The target is a bacterial RNA pyrophosphohydrolase.

Target sequence: MVKDSNYRLNVGIIIVNDNGKLLLCKRSNSNNWQFPQGGIDFGEKPLNAAIRETFEEVGIKSNCIEMIAETNNWYKYDVPINKRKKNFLQKKFLGQKQKWFLFKLIKNCKVSFANDPANEFEEHKWVSYWHPITKIVSFKKDVYRNALLEFKETYSNMFSNKN

Starting nanobody, numbered sequentially along the chain: EVQLLESGGGLVQPGGSLRLSCAASGRTVERYVLAWFRQAPGKERELVSEIEPDGSTGYADSVKGRFTISRDNSKNTLYLQMNSLKPEDTAVYYCNAVWYRGPYWYEYWGQGTLVTVSS

Predicted complex (target, then binder):
């Protein structure tokens, strides 16, 4: 994957359970809720990064999930200037460039934060499809909206009820 | 948790050389951005050099051509080769590791190692 020189390459992770609810995680020492997400290592394919970060951040192993969809495009968000690193090689970065993945839980695997030495998350909940947009920080809202819109038809087909 | 331990500081004459090491433990740092900072007495801590996971490097103008940053991921260790040392290089040198996750980063610091350049 060719590196975008002004954006860090990243993946966003949406996990849906059997009840059609999405995994949302609370950042440690904050009221900020978000989907799991993480960097793509040099030479790593986006799907592999998403699977690796799912285990690292929320403790869900690859045999617990099935990849359902990925976004067609990469979505960018800029980070406010006061949240950016200004080191030599870092000051060029404006934000993240993300590929998004929709996974379905296929086993009753439990969320665990024990595999994340950064302790990024402290709490989780399973929420309705559009709920994350109401909770995410403003500079990420457009990316969340785009990813959820891209996956909406696939999600609806999985959870249609004709009873 | 990442722990960083610097070594290799000491007293050296102007024009001399030193090699600093920073051993990381607790987690492998191959995905981290690693850096050396320094702080001279009465000065703000300043970034000296930076190395990305892909090997890309950056240097302060004051050390370009004299200092070389490197990393050995198999030893979980960061290095700074300092050549042609000047009295102005006298400072405590700190190892720094940063793990970027979305718009957030997690930053770890060593305790520092003293470099004194004096005749």
């Amino acid at each position: 994957m060719v590196k975008d020189s002004n954006y860090r390459l990243n993946v966003g992770i949406i996990i849906v359970n059997d009840n059609g609810k999405l995994l949302l995680c609370k950042r440690s020492n904050s009221n900020n809720w978000q989907f799991p997400q993480g960097g793509i290592d040099f030479g790593e394919k986006p799907l592999n990064a998403a699977i690796r970060e799912t285990f690292e951040e929320v403790g869900i192993k690859s045999n617990c999930i099935e990849m359902i969809a990925e976004t067609n495009n990469w979505y960018k968000y800029d980070v406010p200037i006061n949240k950016r690193k200004k080191n030599f090689l870092q000051k060029k970065f404006l934000g993240q460039k993300q590929k998004w993945f929709l996974f379905k839980l296929i086993k009753n695997c439990k969320v665990s934060f024990a595999n994340d030495p950064a302790n990024e998350f402290e709490e989780h909940k399973w929420v309705s499809y559009w709920h994350p947009i109401t909770k995410i920080v403003s500079f990420k809202k457009d990316v969340y909206r785009n990813a959820l819109l891209e996956f909406k038809e696939t999600y609806s087909n999985m959870f249609s009820n004709k009873n | 948790e990442v722990q960083l331990l610097e070594s290799g500081g000491g007293l050296v004459q102007p024009g001399g050389s030193l090699r600093l090491s920073c051993a990381a433990s607790g987690r492998t740092v191959e995905r981290y951005v690693l850096a050396w900072f320094r702080q001279a007495p009465g000065k703000e801590r300043e970034l000296v050099s930076e190395i990305e996971p892909d090997g890309s490097t950056g240097y302060a103008d004051s050390v370009k051509g004299r200092f070389t940053i490197s990393r050995d991921n198999s030893k979980n260790t960061l290095y700074l080769q300092m050549n042609s040392l000047k009295p102005e290089d006298t400072a405590v040198y700190y190892c720094n590791a940063v793990w970027y996750r979305g718009p957030y980063w997690y930053e770890y610091w060593g305790q520092g190692t003293l470099v004194t350049v004096s005749s």

Every structure and binding effect described here comes from computation, not from measurement.

Problem. The starting design is the first reference, and Y100S+W105Q replaces two of its CDR3 aromatics with smaller polar residues. The starting complex is too uncertain to show what Tyr100 and Trp105 touch. Which direction does the predicted affinity move?

Solution. Downward, so the reference stands. The variant cannot be placed reliably either. Losing aromatic surface may be the cost, but neither mutation can be singled out.

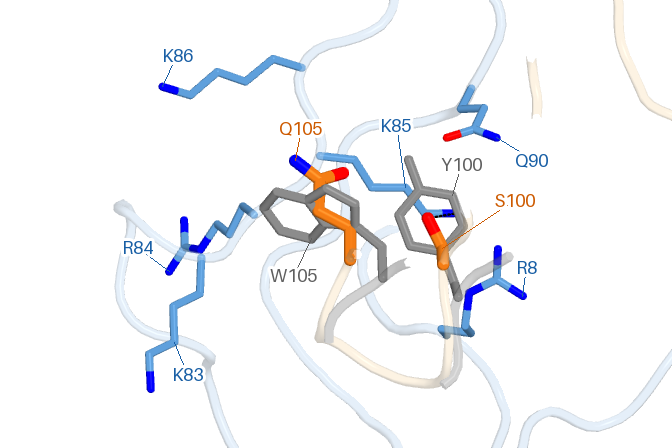
Y100S+W105Q near target Arg8, Lys83, Lys85 and Gln90, with old side chains gray, new ones orange and target residues blue. Dashes in these pictures mark polar contacts in a single prediction; the text follows the consensus of the predictions, so the two can differ.

Problem. R101A+Y108E removes a positive charge from CDR3 and adds a negative one, at positions with no established partners. Compare this variant with the reference: which is predicted to bind more tightly?

Solution. The reference does. A more negative loop may suit the target less well, though there are no dependable contacts to confirm it.

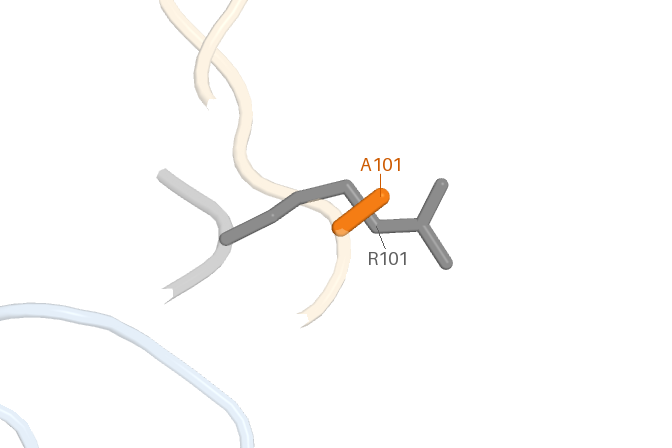
R101A, with the old binder laid onto the new pose and no target residue near enough to draw.

Problem. W99F+E107Y shrinks one CDR3 aromatic and puts another in place of an acid. The contacts of Trp99 and Glu107 are unknown. What does the pair do to the modelled strength of the complex?

Solution. It weakens it, and both mutations are dropped. The binding geometry remains unsettled and offers no explanation.

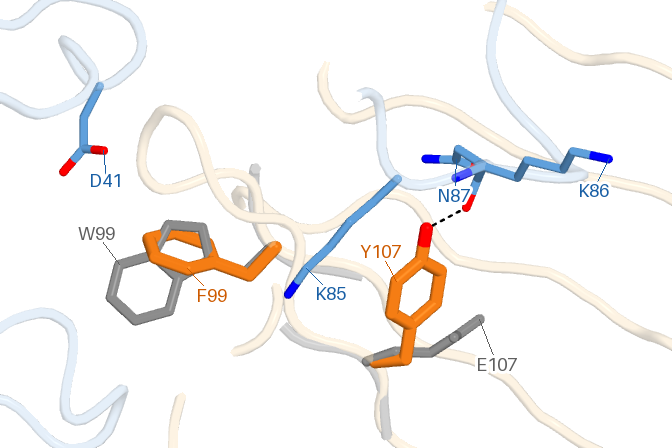
W99F+E107Y near target Asp41, Lys85, Lys86 and Asn87, with the old binder laid onto the new pose.

Problem. Suppose the reference acquires Y108W, enlarging a CDR3 ring whose partners are unresolved. Which direction would predicted binding move?

Solution. Probably nowhere, and Tyr108 stays. The position appears to accept either aromatic, although the variant's placement is also uncertain.

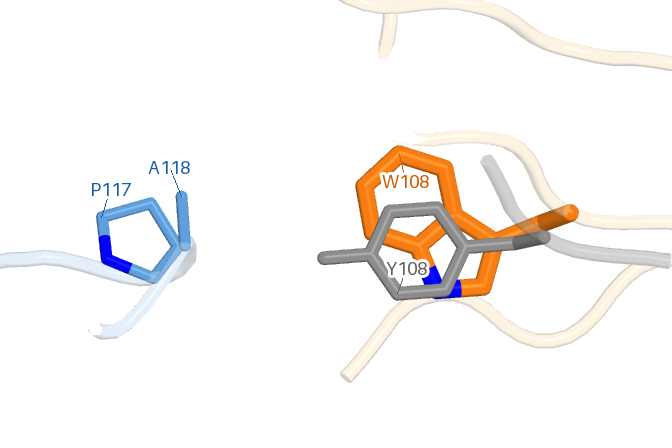
Y108W beside target Pro117 and Ala118.

Problem. Imagine a binder that differs from the reference only by D54N, which turns a CDR2 acid with no known contacts into a neutral amide. How would its computed affinity compare?

Solution. It is higher, and this variant becomes the reference. The complex now has a credible arrangement, with Asn54 resting against target Phe42. The two side chains are similar in size, so a likely reason is that an amide is easier to bury beside a nonpolar ring than a charge is.

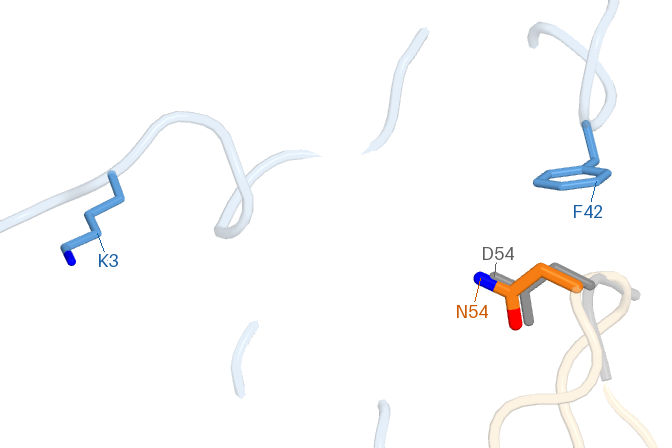
D54N with target Lys3 and Phe42.

Problem. E50H replaces CDR2 Glu50, which hydrogen-bonds to target Asn87 and Gln90 and to the backbone of Phe88 and Leu89, while nestling against that same loop. What does the mutation do to predicted binding?

Solution. It weakens binding greatly, and Glu50 is kept. The variant no longer settles convincingly on the target. A carboxylate can accept several hydrogen bonds at once, an arrangement that a histidine ring probably cannot reproduce.

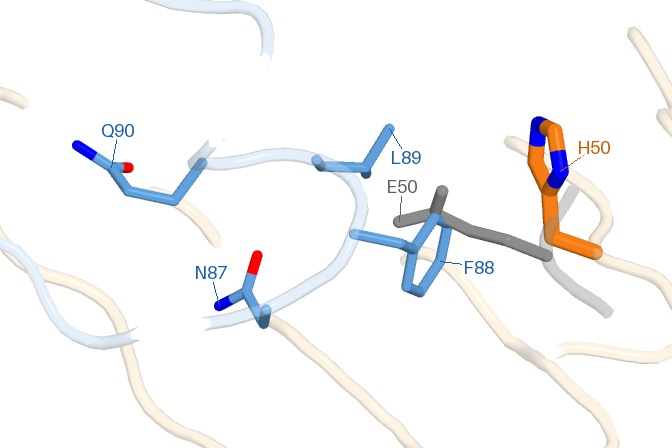
E50H at target Asn87, Phe88, Leu89 and Gln90.

Problem. CDR2 Tyr59 only grazes target Phe88. Which direction does the predicted affinity move with Y59M, which exchanges the ring for a flexible nonpolar chain?

Solution. Nowhere; it stays put, as does the reference. Met59 also just brushes Phe88, suggesting a peripheral position. Binder Glu50 gains contact with Phe88 and loses its hydrogen bond to target Gln90, with no evident net effect.

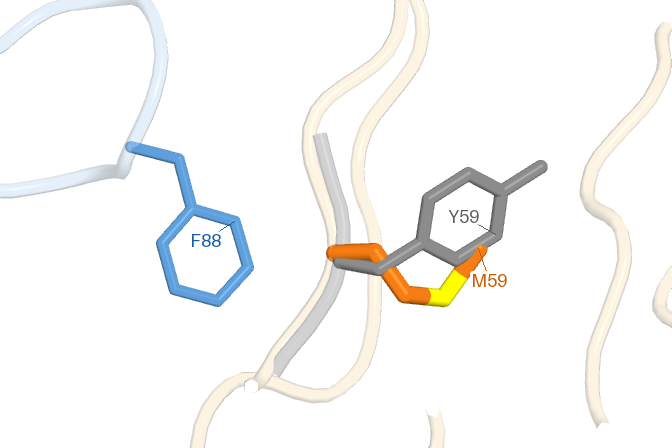
Y59M next to target Phe88.

Problem. Y100W enlarges CDR3 Tyr100, which lies against target Arg8, Lys85 and Gln90. Which is expected to bind more tightly, the variant or the reference?

Solution. The reference, by a wide margin. With Trp100, the binder has no reliable placement. The double ring may be too bulky for this spot, or the tyrosine hydroxyl may matter; being aromatic is apparently not enough.

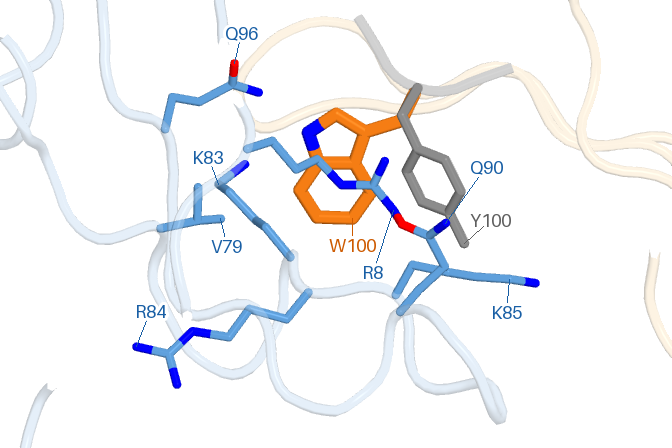
Y100W among target residues including Arg8, Lys85 and Gln90.

Problem. W99I+P103E alters two CDR3 residues: Trp99, which leans on target Pro117 and Ala118, and Pro103, which touches target Val79, Phe139 and Lys140. What does this step do to the modelled strength of the complex?

Solution. It strengthens it, and both mutations enter the reference. Glu103 still touches Val79 and Phe139, and adds a salt bridge with Lys140 and a hydrogen bond to target Tyr77. Ile99 has no lasting contact. Elsewhere, binder Arg101 reaches target Glu120, binder Tyr108 hydrogen-bonds to the Pro117 backbone, and binder Val98 leaves target Lys85. The new polar bonds plausibly help, but this step does not separate the two mutations.

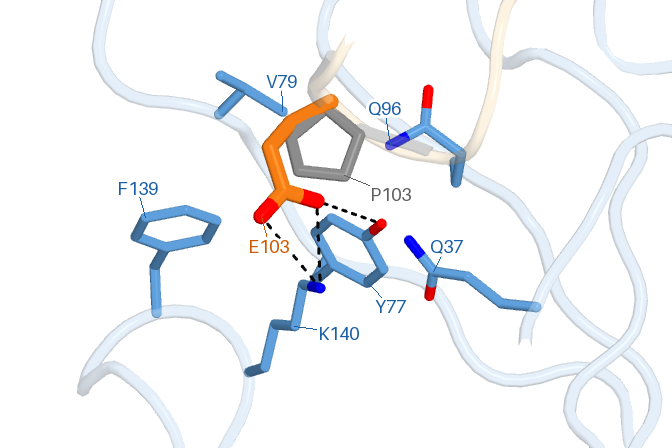
P103E with target Tyr77, Val79, Phe139 and Lys140.

Problem. CDR3 Trp105 spreads across target Lys83, Arg84 and Lys85. If the reference acquires W105Y, which direction would predicted binding move?

Solution. Probably nowhere; it stays flat, and Trp105 remains. Tyr105 touches only Lys85, which suggests that the larger ring's extra reach adds little.

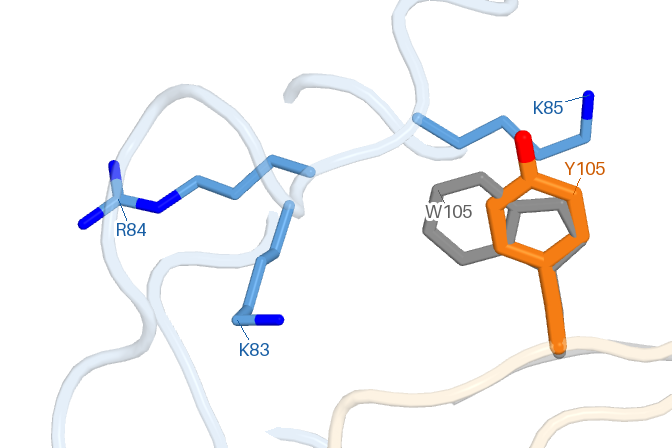
W105Y alongside target Lys83, Arg84 and Lys85.

Problem. Imagine changing only E103D, shortening the CDR3 acid that pairs with target Lys140, hydrogen-bonds to Tyr77 and touches Val79 and Phe139. How would the computed affinity compare?

Solution. It is lower than that of the reference, so Glu103 stays. Asp103 keeps the salt bridge and the packing but loses the bond to Tyr77, while binder Glu50 picks up contact with target Phe88. Since the charge is unchanged, reach is the likely issue.

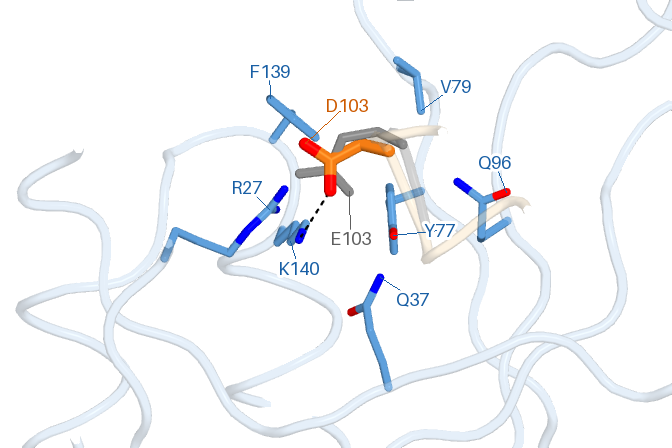
E103D with target Arg27, Tyr77, Val79, Phe139 and Lys140.

Problem. Consider V33T+Y100F+E103D+W105Y. CDR1 Val33 skims target Gln90. In CDR3, Tyr100 meets target Arg8, Lys85 and Gln90, Glu103 bonds to target Tyr77 and Lys140, and Trp105 covers target Lys83 through Lys85. What does the combination do to predicted binding?

Solution. It weakens binding sharply, leaving no trustworthy contacts, and nothing is carried forward. Alone, E103D costs less and W105Y is neutral. Suspicion therefore falls on the lost Tyr100 hydroxyl, the more polar Thr33, or the mutations acting together.

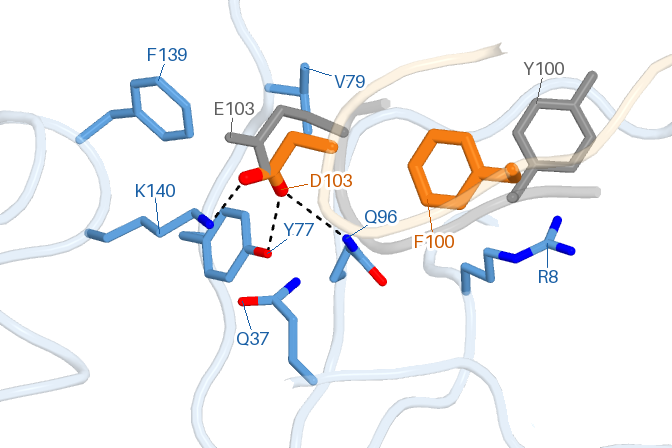
Y100F and E103D near target Arg8, Tyr77, Val79 and Lys140.

Problem. Y59M returns, now in a reference carrying Ile99 and Glu103, where Tyr59 still makes glancing contact with target Phe88. Which direction does the predicted affinity move?

Solution. Nowhere, and the reference is unchanged. Met59 stays at the fringe of Phe88, and binder Glu50 again gains contact with that ring. The position seems indifferent to this exchange.

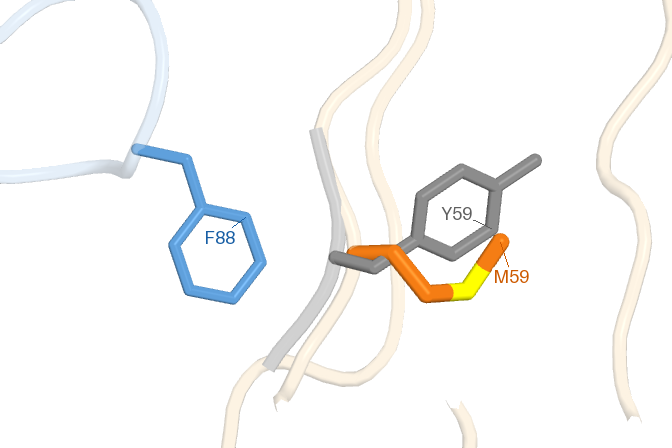
Y59M beside target Phe88.

Problem. R27W replaces the binder's Arg27, a CDR1 residue that rests on target Pro117. Compare the variant with the reference: which is predicted to bind more tightly?

Solution. The R27W variant, which becomes the reference. Trp27 has the same partner, so the gain may lie in the quality of the contact. A broad aromatic face generally stacks well on a proline ring and has less flexibility to lose than arginine.

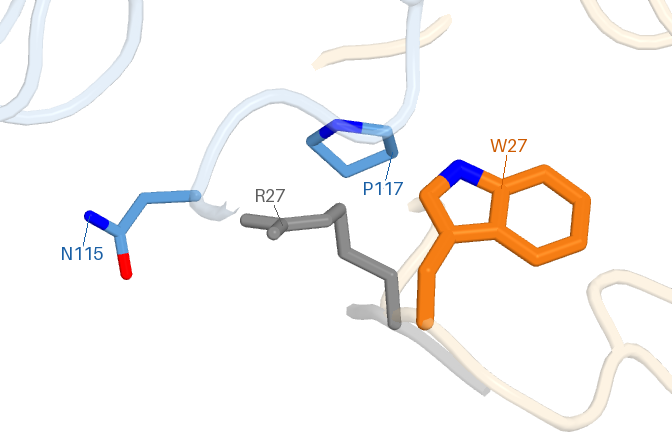
R27W near target Asn115 and Pro117.

Problem. Y104S+Y108W changes two CDR3 tyrosines. Tyr104 lies against the target's Arg27 and hydrogen-bonds to it, while Tyr108 bonds to the backbone of target Pro117. What does the pair do to the modelled strength of the complex?

Solution. Nothing notable, so neither is kept. Ser104 retains the hydrogen bond, and Trp108 trades its predecessor's bond for packing against target Pro117 and Ala118. Binder Glu103 gains a salt bridge to target Arg27 but loses target Tyr77. Binder Tyr106 loses its bond to that arginine, and binder Trp27 leaves Pro117. These gains and losses may cancel.

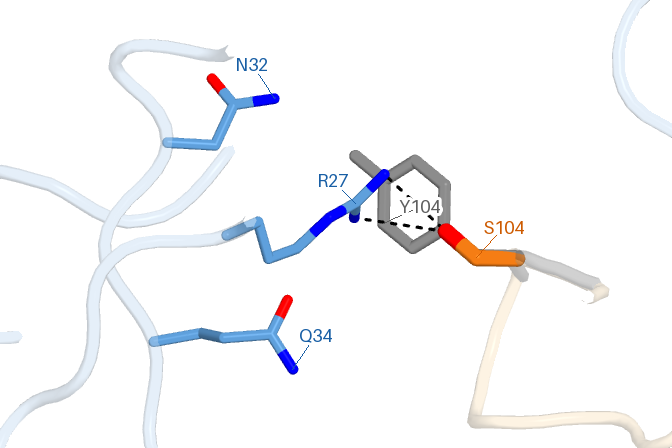
Y104S with target Arg27, Asn32 and Gln34.

Problem. CDR1 Arg31 forms salt bridges with target Glu53 and Glu56, and touches target Asp41 and the like-charged Arg52. If the reference acquires R31K, which direction would predicted binding move?

Solution. Downward, most likely, so Arg31 stays. Lys31 pairs with Asp41 but loses both glutamates and remains near Arg52. Binder Arg101 also loses its bridge to Glu56, and binder Tyr104 its bond to target Arg27, although binder Glu50 gains contact with target Phe88. Arginine's broad charged end probably spans neighboring acids better than lysine's single amine.

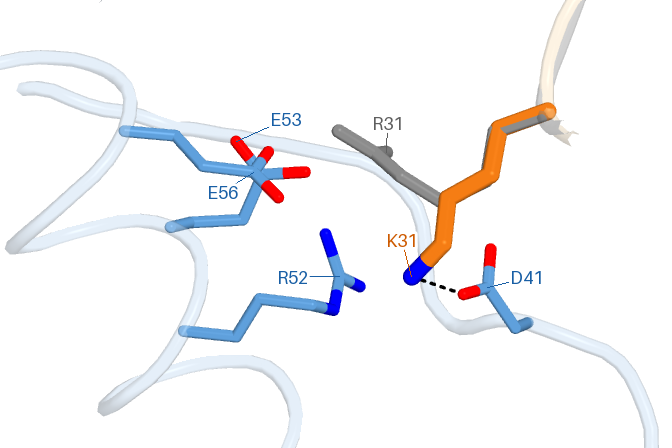
R31K among target Asp41, Arg52, Glu53 and Glu56.

Problem. Imagine the reference with Y32F+E52G+Y59M+Y106G. CDR1 Tyr32 grazes target Pro117 and Ala118. In CDR2, Glu52 touches target Leu89 and hydrogen-bonds to Gln90, while Tyr59 brushes target Phe88. CDR3 Tyr106 bonds to target Arg27 and lies on Ala118 and Glu120. How would the computed affinity compare?

Solution. It is higher, and all four mutations join the reference. Phe32 now sits against Pro117, while Gly52 and Gly106 only skim Leu89 and Ala118, respectively. Binder Trp27 gains target Asn115, and binder Ile99 settles onto Pro117 and Ala118. Binder Tyr100 loses target Arg8, and binder Tyr104 its bond to target Arg27. Removing bulk may let the binder fit more closely around Pro117. No single mutation can take the credit, though Y59M alone is neutral in earlier steps.

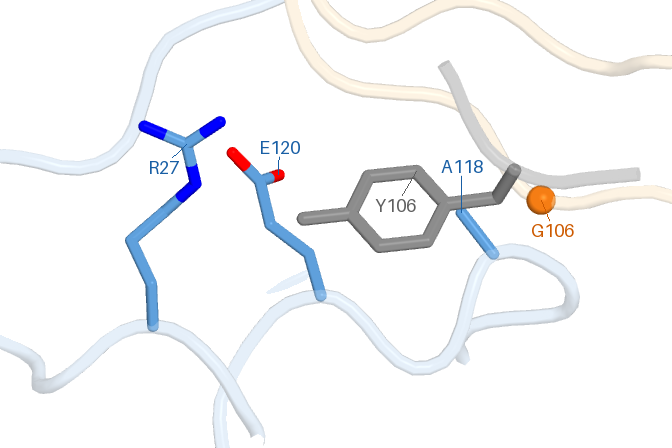
Y106G near target Arg27, Ala118 and Glu120.

Problem. Y104F removes the hydroxyl from CDR3 Tyr104, which contacts target Arg27, Ala118 and Glu120 and hydrogen-bonds to the backbone of Ala118 and Asn119. What does it do to predicted binding?

Solution. Nothing notable; binding holds steady and Tyr104 is retained. Phe104 loses the hydrogen bonds but keeps the packing and extends it to Asn119. Those bonds may do little more than repay the cost of taking the hydroxyl out of water.

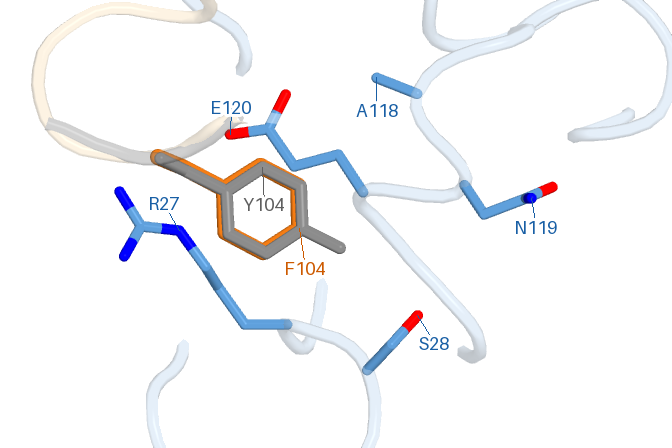
Y104F with target Arg27, Ala118, Asn119 and Glu120.

The best design carries R27W+Y32F+E52G+D54N+Y59M+W99I+P103E+Y106G. It is predicted to bind far better than the start, and its interface is modelled with moderate confidence.

Final sequence: EVQLLESGGGLVQPGGSLRLSCAASGWTVERFVLAWFRQAPGKERELVSEIGPNGSTGMADSVKGRFTISRDNSKNTLYLQMNSLKPEDTAVYYCNAVIYRGEYWGEYWGQGTLVTVSS

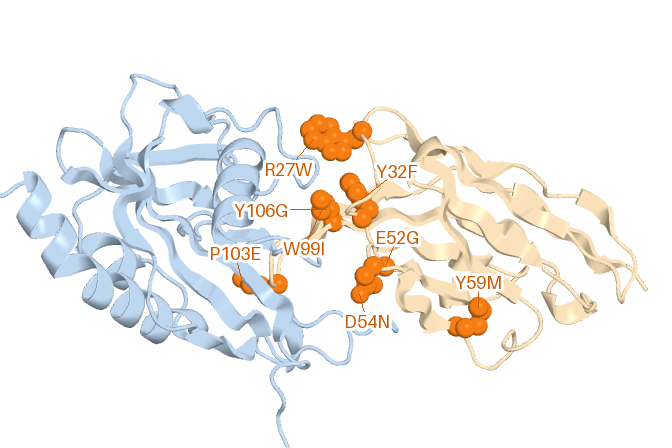
The whole final complex, with the target pale blue, the binder pale orange and side chains that differ from the start as orange spheres.

The predictions favor a binder that meets this target's charged and polar patches with side chains of the right shape and reach. Binder Arg31 bridges target Asp41, Glu53 and Glu56, and binder Arg101, never mutated alone, pairs with target Glu53, Glu56, Glu57, Asp116 and Glu120. A glutamate at binder position 50 grips the target loop from Asn87 to Leu89, and another at 103 reaches target Tyr77, Arg27 and Lys140. Tyrosine is favored at binder position 100, against target Lys85 and Gln90, and neutral asparagine over aspartate at 54.

Around target Pro117, the predictions favor nonpolar surface: tryptophan at binder position 27, accompanied by Phe32 and Ile99. Those two, like the glycines at 52 and 106, are supported only in combination. Binder positions 59, 104, 105 and 108 leave some room for variation. The changes to avoid are histidine at 50, tryptophan at 100, lysine at 31 and aspartate at 103, even though the last three look conservative.